The target is a DUF4365 domain-containing protein from Bacteria, and the binder is a nanobody; each chain is numbered sequentially from its first residue.

Target sequence: MFDYGIDGEVEFRDNSGQPSGRKIYVQLKSGNSYLRTRRSDGREIFDVKHERHLEYWLSQPVDVFLVIRQTDERTGEQTIRWMNVTSYLKNRSDKQSRQIVFDGEPLTMKAVWTLRDDYFPRRSSS

Starting binder sequence: QVQLQESGGGLVQAGGSLRLSCAASGRTSGIYAMAWFRQTPGKEREFVAAIDLSSGKTLYADSVKGRLTISRGNAKNTVSLQMNVLKPDDTAVYYCAALRLDSVISLDYWGQGTQVTVSS

A model of the two together, with the target as the first chain:
């Protein structure tokens, strides 16, 4: 069956470098055709082909991150960005849309380390 | 799996310099970024510097800007950290880290660490 909803998981390390049991799921899309520029507002759009994929992501016990890897055709340079798609789908106004407005940030070591703060007992002050 | 091997740590007087190196081996396909973190006893591991291996773009913690420089090595999946004008506050275990994004479950890998000690 065509179950392309989750490609892997990331388990965060605690402050001693040990597995913490706190994790996210990852869906990876590699290619230059996964994002299009919407003409009405210039936003980058990830089109979901089947509503079942949205339902599958929302049904997961942990947050799902959409990771888009693009390669510059001229230089071969890769750009990797990621976005919490679970939170996006829960908070958006048009819950039926199969268009995801992709506002992903660069997937850097600092970004991963910073994100883990959201998954440990202490709470963000903001 | 990916193995990261740090080298170049040691004892140095304040104001001195050291150069740390890190090489990745094993399943290195898909490594796209490498970084340095550091940790003193009783404190959280802190970000120092990172480099994108394809573009060479770098990012530094504010506490180290202008004194520490991350760069790619000549060998694939190697990085170095040139450390200048060292201060006692730079004393820490320095950890190399890598991000690999392929069919891997984990997005980051860590080395064993190398001790840097800066004496006054």
């Amino acid at each position: 069956m065509f179950d392309y909803g989750i490609d892997g998981e990331v388990e965060f390390r605690d402050n001693s470098g040990q597995p913490s049991g706190r994790k996210i799921y990852v869906q990876l899309k590699s290619g230059n055709s996964y994002l299009r520029t919407r003409r009405s507002d210039g936003r980058e759009i990830f089109d979901v082909k089947h509503e079942r994929h949205l339902e599958y992501w929302l049904s997961q016990p942990v947050d799902v991150f959409l990771v888009i890897r693009q390669t510059d055709e001229r230089t071969g340079e890769q750009t990797i960005r990621w976005m919490n798609v679970t939170s996006y789908l829960k908070n958006r106004s048009d819950k039926q849309s199969r268009q995801i407005v992709f506002d992903g940030e660069p997937l850097t070591m600092k970004a991963v380390w910073t994100l883990r703060d959201d998954y440990f007992p202490r709470r963000s002050s903001s | 799996q990916v193995q990261l091997q740090e080298s170049g740590g040691g004892l140095v007087q304040a104001g001195g310099s050291l150069r740390l190196s890190c090489a990745a081996s094993g399943r290195t396909s898909g490594i796209y970024a490498m970084a340095w973190f550091r940790q003193t006893p009783g404190k959280e591991r802190e970000f120092v510097a990172a480099i994108d291996l394809s573009s060479g773009k770098t990012l530094y913690a504010d506490s180290v800007k202008g004194r520490l420089t991350i760069s790619r090595g000549n060998a694939k999946n190697t990085v170095s950290l040139q450390m200048n004008v060292l201060k006692p506050d730079d004393t820490a275990v320095y950890y190399c880290a890598a991000l690999r994004l392929d069919s891997v479950i984990s997005l980051d890998y860590w080395g064993q660490g190398t001790q840097v000690t800066v004496s006054s």

Everything said here about structure and binding comes from structure prediction; none of it was measured.

## Step 1: A98D

The first parent was the starting design itself. A98 sits in the binder's CDR3, where its small side chain made only slight contact with the target's M109, at the start of a helix. The replacement put a negatively charged aspartate there.

For the A98D variant, the predicted strength of binding shrank by a large margin, and the parent stayed as it was. The model could no longer place the binder with confidence, so there are no new contacts to read. A likely reason is that aspartate brought charge and extra bulk to a spot where a small, apolar residue had sat beside an apolar methionine.

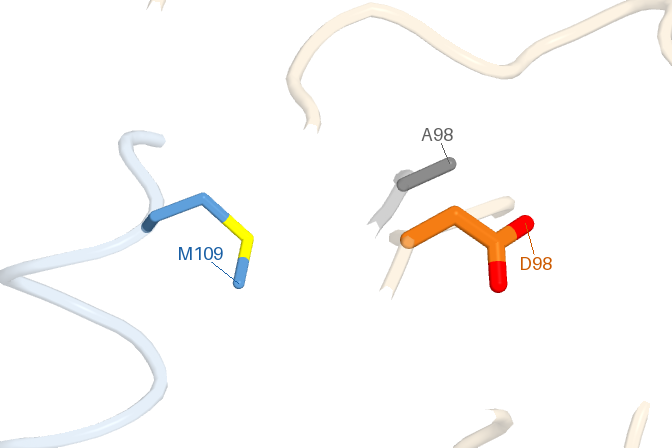
A98D in the binder, with the old side chain in gray, the new one in orange and the target's M109 in blue. Only one of the repeated predictions is pictured each time, with dashes for its possible hydrogen bonds; the description keeps to bonds found in a majority of the models.

## Step 2: L99S

The next CDR3 residue, L99, was far more involved. In the parent, its side chain lay against the target's T108, M109 and V112, a largely apolar patch where a loop runs into the helix. The replacement was serine, which is smaller and polar.

L99S was predicted to weaken binding to the target severely, and it was not kept. Again no dependable arrangement of the two chains emerged. The probable cause is lost apolar surface: serine has too little of it to replace what leucine offered to M109 and V112.

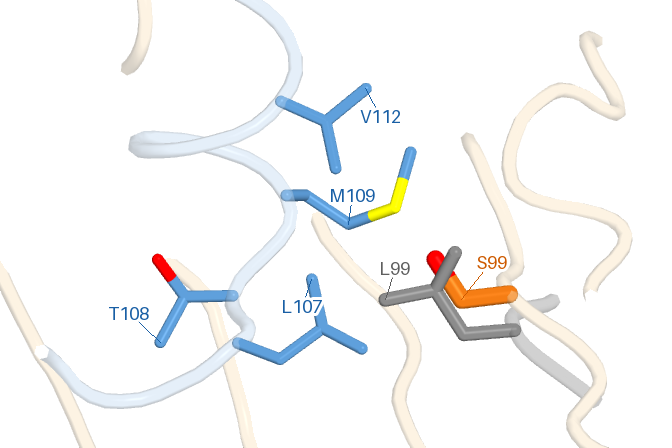
L99S in the binder, with the target's L107, T108, M109 and V112.

## Step 3: D52N

D52 lies in CDR2 and had no steady contact with the target in the parent. Asparagine is nearly the same size as aspartate but carries no charge, so this replacement mainly tested the charge.

Predicted outcome of D52N: a destabilized complex with the target, by a plain margin. The parent was retained. The model lost confidence in the binding arrangement, and the contacts do not explain why, since D52 had none to lose. An effect inside the binder is possible, but nothing here shows it.

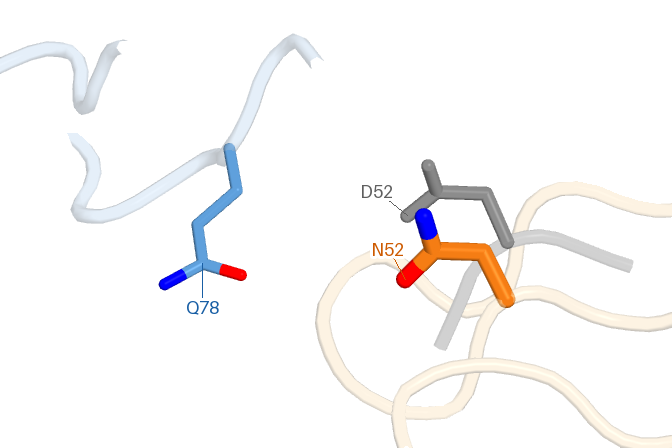
D52N in the binder, with the target's Q78.

## Step 4: L99V

Position 99 came up again, still with leucine in the parent, resting on the target's T108, M109 and V112. This time the replacement was valine, which is also apolar but shorter. It asked a finer question than serine did: is apolar character enough, or does size matter too?

For the L99V variant, the predicted strength of binding shrank greatly, and the parent did not change. Once more the model settled on no reliable placement. Taken with L99S, this suggests that the patch needs leucine's reach as well as its apolar character.

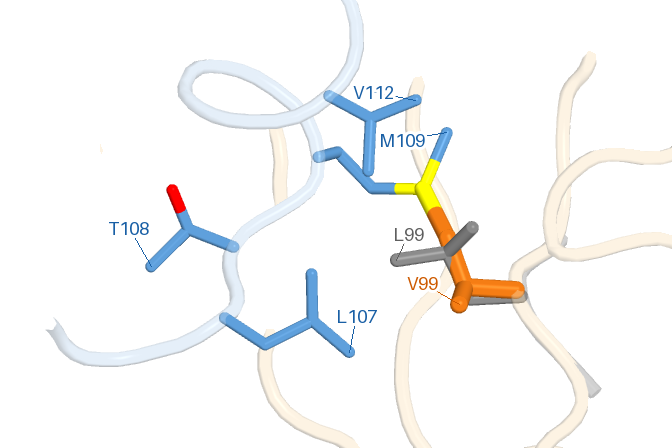
L99V in the binder, with the target's L107, T108, M109 and V112.

## Step 5: A35M

A35 is in CDR1, and its small side chain rested against the target's M109. Methionine is also apolar but much longer, so the replacement offered more surface to the same neighbor.

A35M was predicted to weaken binding to the target by a large margin, and it was set aside. No trustworthy arrangement was found. The likely reason is crowding: a long side chain may not fit where alanine already touched M109.

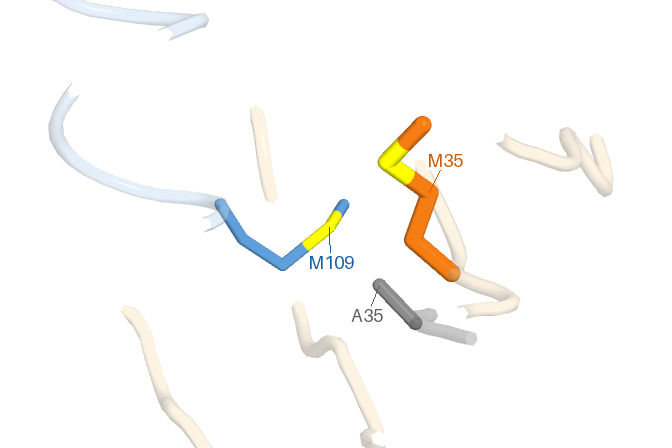
A35M in the binder, with the target's M109.

## Step 6: Y32K

Y32, also in CDR1, did two jobs in the parent. Its ring lay against the target's I80 and L107, and its side chain made a hydrogen bond to the backbone of L107. Lysine can form hydrogen bonds too, but it has a flexible, positively charged chain in place of the ring.

Predicted outcome of Y32K: a strongly destabilized complex with the target. The parent stood. The model offered no confident interface, so the fate of the hydrogen bond is unknown. A reasonable inference is that lysine was a poor substitute for an aromatic ring beside two apolar residues.

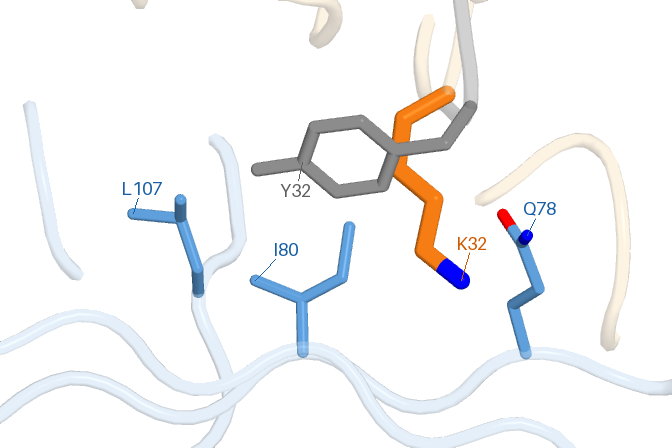
Y32K in the binder, with the target's Q78, I80 and L107.

## Step 7: A35G

Position 35 was tried in the other direction. The parent's A35 still rested on the target's M109, and glycine removed the side chain altogether.

For the A35G variant, the predicted strength of binding grew by a plain margin, so A35G was carried forward into the parent. The new glycine made only slight contact with M109, which means the gain did not come from more contact at this position. Together with the result for A35M, it suggests that space is tight here and that less bulk lets the chains fit together better.

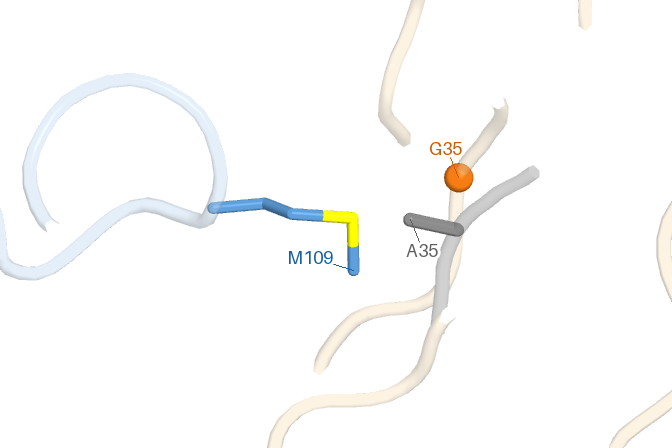
A35G in the binder, with the target's M109.

## Step 8: S55K

S55 sits in CDR2, against the target's E77 on a strand. Lysine is longer and positively charged, and E77 is negatively charged, so on paper the replacement looked attractive.

S55K was predicted to leave binding to the target about unchanged, and the parent was kept. K55 still lay against E77, and its side chain added a hydrogen bond to the backbone of the target's Q78. Contacts that look better did not bring a better prediction. One possible reason is that this long, flexible chain gave up freedom to make them.

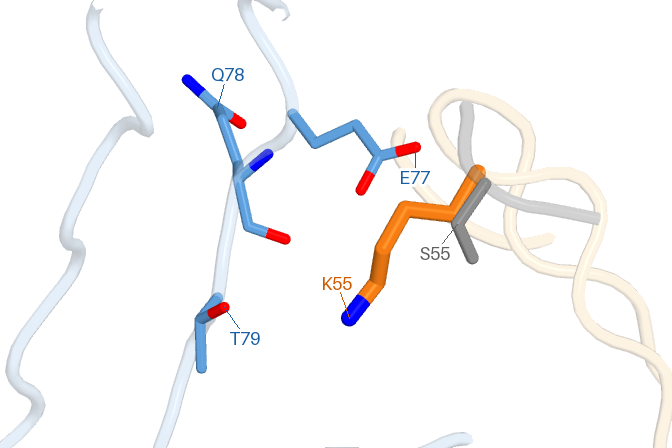
S55K in the binder, with the target's E77, Q78 and T79.

## Step 9: A33E

A33, in CDR1, made only slight contact with the target's M109 in the parent. Glutamate is longer, and it brought a negative charge and the ability to form hydrogen bonds.

Predicted outcome of A33E: a more stable complex with the target, by a plain margin. The parent now carried A35G/A33E. E33 lay against the target's T108 and M109, and its side chain formed a hydrogen bond to the backbone of M109. That bond probably explains much of the gain. One less favorable change appeared elsewhere, where the binder's E44 came close to the target's D117, which has the same charge.

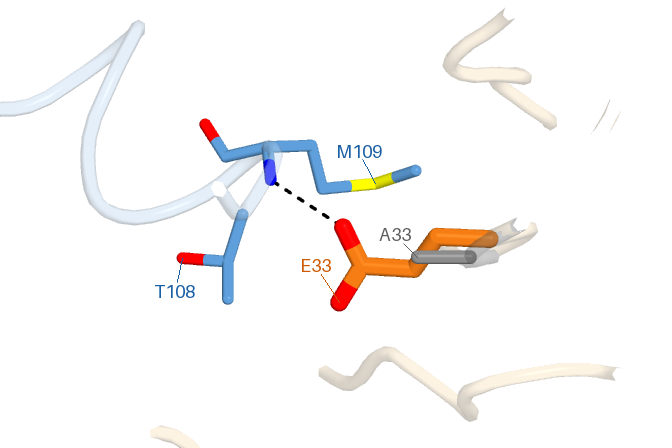
A33E in the binder, with the target's T108 and M109.

## Step 10: L59W

L59, in CDR2, rested against the target's K110, on the helix. Tryptophan is also largely apolar but much bulkier, with a rigid double ring.

For the L59W variant, the predicted strength of binding shrank by a plain margin, and the parent was unchanged. W59 left K110 and lay against the target's T108 instead. The larger ring probably could not take leucine's place, so one contact was traded for another rather than added.

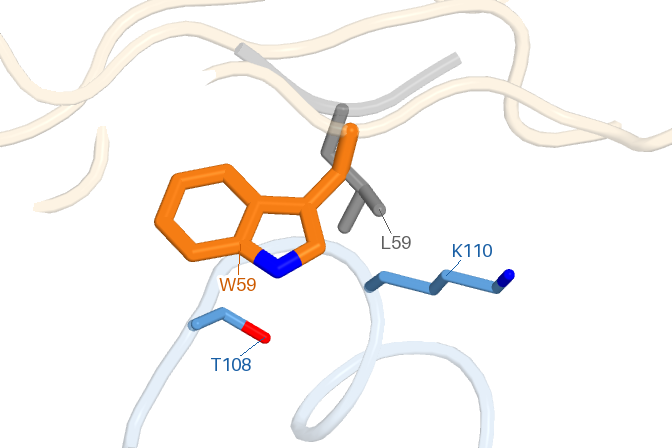
L59W in the binder, with the target's T108 and K110.

## Step 11: D102E

D102, in CDR3, touched the target through its backbone, which formed a hydrogen bond to R69 on a strand. Glutamate keeps the negative charge and lengthens the side chain by one carbon.

D102E was predicted to leave binding to the target about unchanged, and it was not adopted. E102 made only slight contact with the target's L28 and R69, and the backbone hydrogen bond was gone. Its loss without a clear penalty suggests that this bond contributed little.

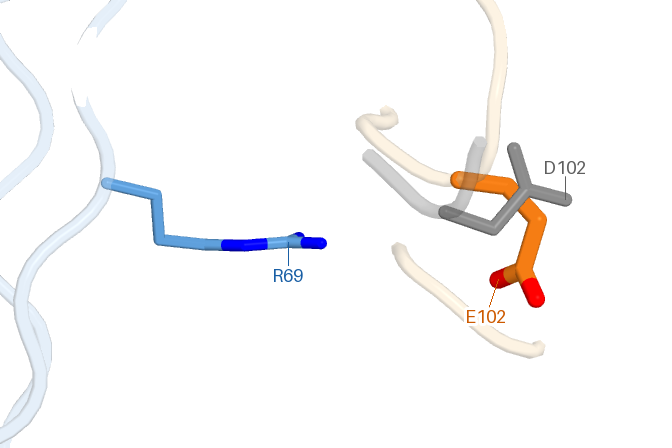
D102E in the binder, with the target's R69.

## Step 12: Y32K

The same replacement as in step 6 was now tried in a parent carrying A35G/A33E. There Y32 lay against the target's I80, and its side chain made a hydrogen bond to the backbone of L107.

Predicted outcome of Y32K: a destabilized complex with the target, by a plain margin. The parent remained. This time the model did place the binder, and K32 kept both the contact with I80 and the hydrogen bond. The changes came elsewhere: S55 lost E77, while the binder's L101 moved from the target's L28 to its L107. The listed contacts at position 32 therefore don't explain the drop, though the loss of the aromatic ring beside I80 remains a plausible cause in both backgrounds.

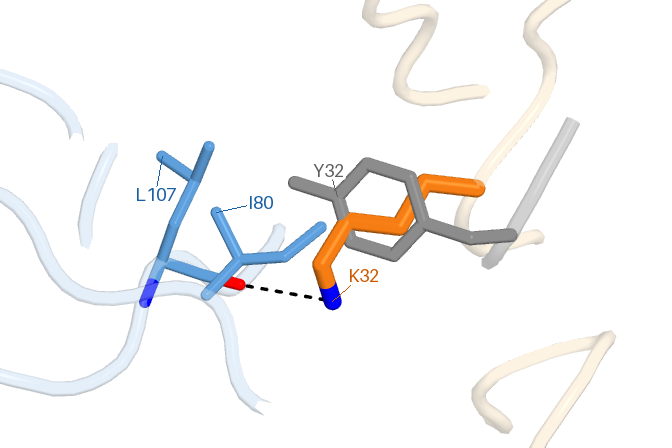
Y32K in the parent carrying A35G/A33E, with the target's I80 and L107.

## Step 13: I105G

I105, in CDR3, lay in the parent against four apolar target residues: V10, V26, V67 and L107. Glycine gave up that entire side chain.

For the I105G variant, the predicted strength of binding grew by a plain margin, and the parent became A35G/A33E/I105G. In place of the apolar contacts, the backbone of G105 formed hydrogen bonds with the backbone of the target's D7 and E9, on a strand. The binder's L107 gained a similar backbone bond with E9 and a contact with the target's own L107, and L101 gained one with V67. A likely reading is that removing the bulk let this loop come closer to the strand.

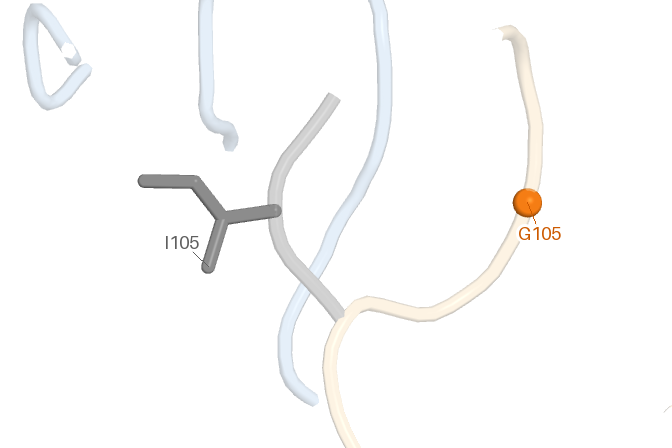
I105G, with the old binder laid onto the new pose; no target residue is close enough to be drawn.

## Step 14: E33A

This replacement reversed step 9 in the newer parent. E33 lay against the target's T108 and M109, with its side chain hydrogen-bonded to the backbone of M109, and alanine removed all but a stub.

E33A was predicted to weaken binding to the target by a plain margin, so E33 stayed. A33 made only slight contact with M109, and L99 lost its contact with T108. Glutamate was thus favored over alanine both before and after I105G, which fits a useful role for its hydrogen bond.

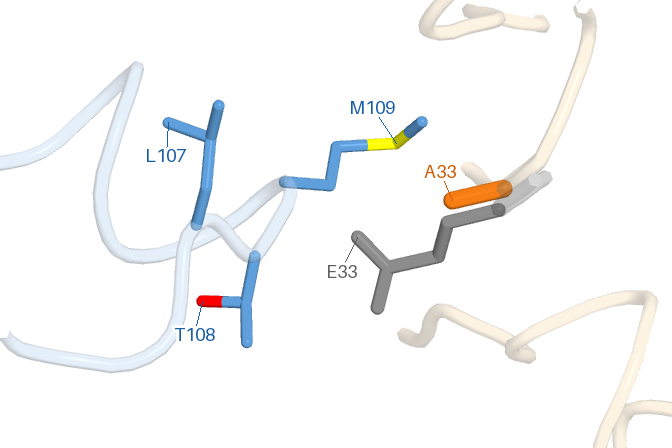
E33A in the binder, with the target's L107, T108 and M109.

## Step 15: A50G

A50, in CDR2, rested against the target's M109. As at position 35, glycine removed a small side chain beside that methionine.

Predicted outcome of A50G: a complex with the target left about as stable as before. The parent was not altered. G50 had no steady contact, but the binder's F47 picked up M109, while G105 lost its backbone bond with E9. The gain at F47 may have offset the losses.

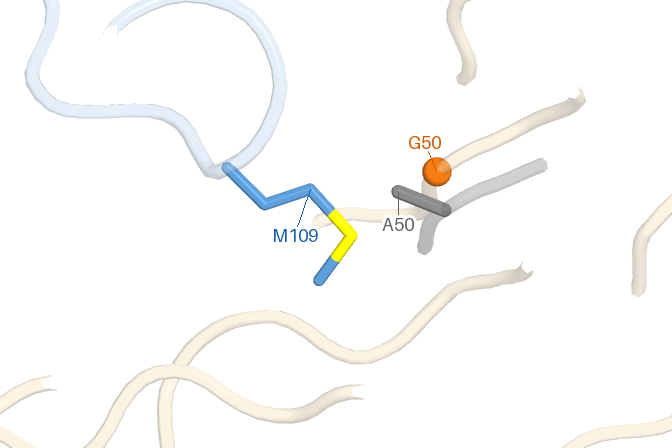
A50G in the binder, with the target's M109.

## Step 16: E33M

Position 33 was tested once more. The parent's E33 combined contact with the target's T108 and M109 and a hydrogen bond to the backbone of M109. Methionine is of similar length but has no charge and cannot make that bond.

For the E33M variant, the predicted strength of binding shrank by a plain margin, and the parent held. M33 still lay against T108 and M109, but the hydrogen bond was gone. Elsewhere Y32 gained the target's L107, G105 lost its bond with E9, and W110 lost R13. The likely lesson is that filling the space is not enough here and that the polar group matters, although the changes elsewhere may have contributed.

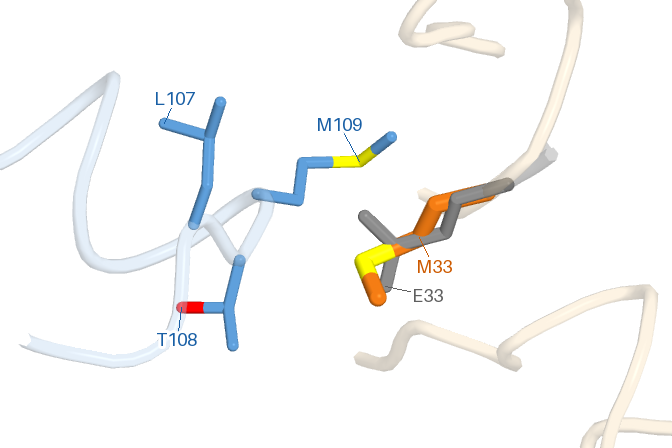
E33M in the binder, with the target's L107, T108 and M109.

## Step 17: S55Q

S55 again rested on the target's E77. Glutamine is longer and polar but, unlike lysine, uncharged.

S55Q was predicted to leave binding to the target about unchanged, and the parent was kept. Q55 still lay against E77, while G105 lost its backbone bond with E9. With S55K giving a similar result, this position appears tolerant of longer polar side chains but gains little from them.

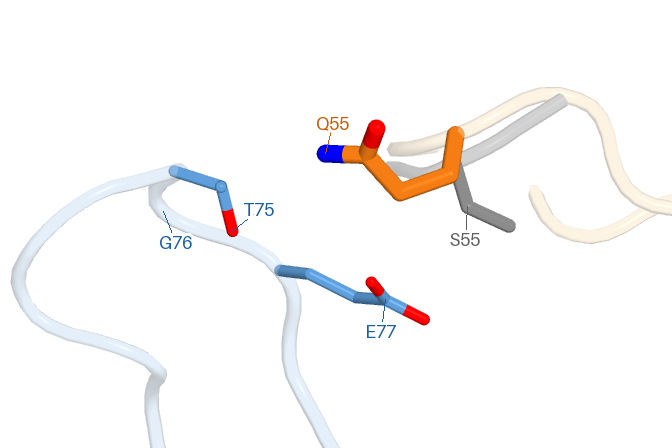
S55Q in the binder, with the target's T75, G76 and E77.

## What this target wants from a binder

The overall best was the starting design with A35G/A33E/I105G, predicted to bind far better than the start, with an interface the model placed confidently.

Best binder sequence: QVQLQESGGGLVQAGGSLRLSCAASGRTSGIYEMGWFRQTPGKEREFVAAIDLSSGKTLYADSVKGRLTISRGNAKNTVSLQMNVLKPDDTAVYYCAALRLDSVGSLDYWGQGTQVTVSS

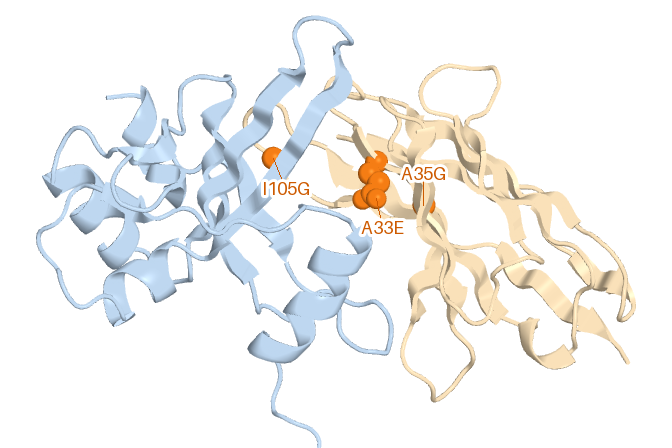
The whole final complex, with the target in pale blue, the binder in pale orange and the side chains that differ from the start as orange spheres.

The predictions center on the target's M109 and its neighbors, and they favor a different kind of side chain at each nearby binder position. Position 99 calls for leucine, since both a polar residue and a shorter apolar one fared far worse. Position 33 favors glutamate, which can touch T108 and M109 and also bond to the backbone of M109; neither alanine nor methionine matched it. Position 35 favors the least bulk, with glycine ahead of alanine and methionine far behind.

Around this center, position 32 favors tyrosine over lysine, and position 59 favors leucine over tryptophan. At position 105, glycine did better than isoleucine, apparently because backbone bonding to the strand at D7 and E9 was worth more than apolar contact. Positions 50, 55 and 102 tolerated the changes tried. The framework contacts, such as E44 with R116 and R45 and W110 with W113, were never varied, so their importance is untested.

The predictions advise against bulk at position 35, charge at position 98 and a shortened side chain at position 99. They also disfavor D52N, for reasons the contacts do not show. The broader lesson is that more contact did not always mean a better prediction: two of the three replacements carried forward removed side chain, and the third added a well-placed hydrogen bond.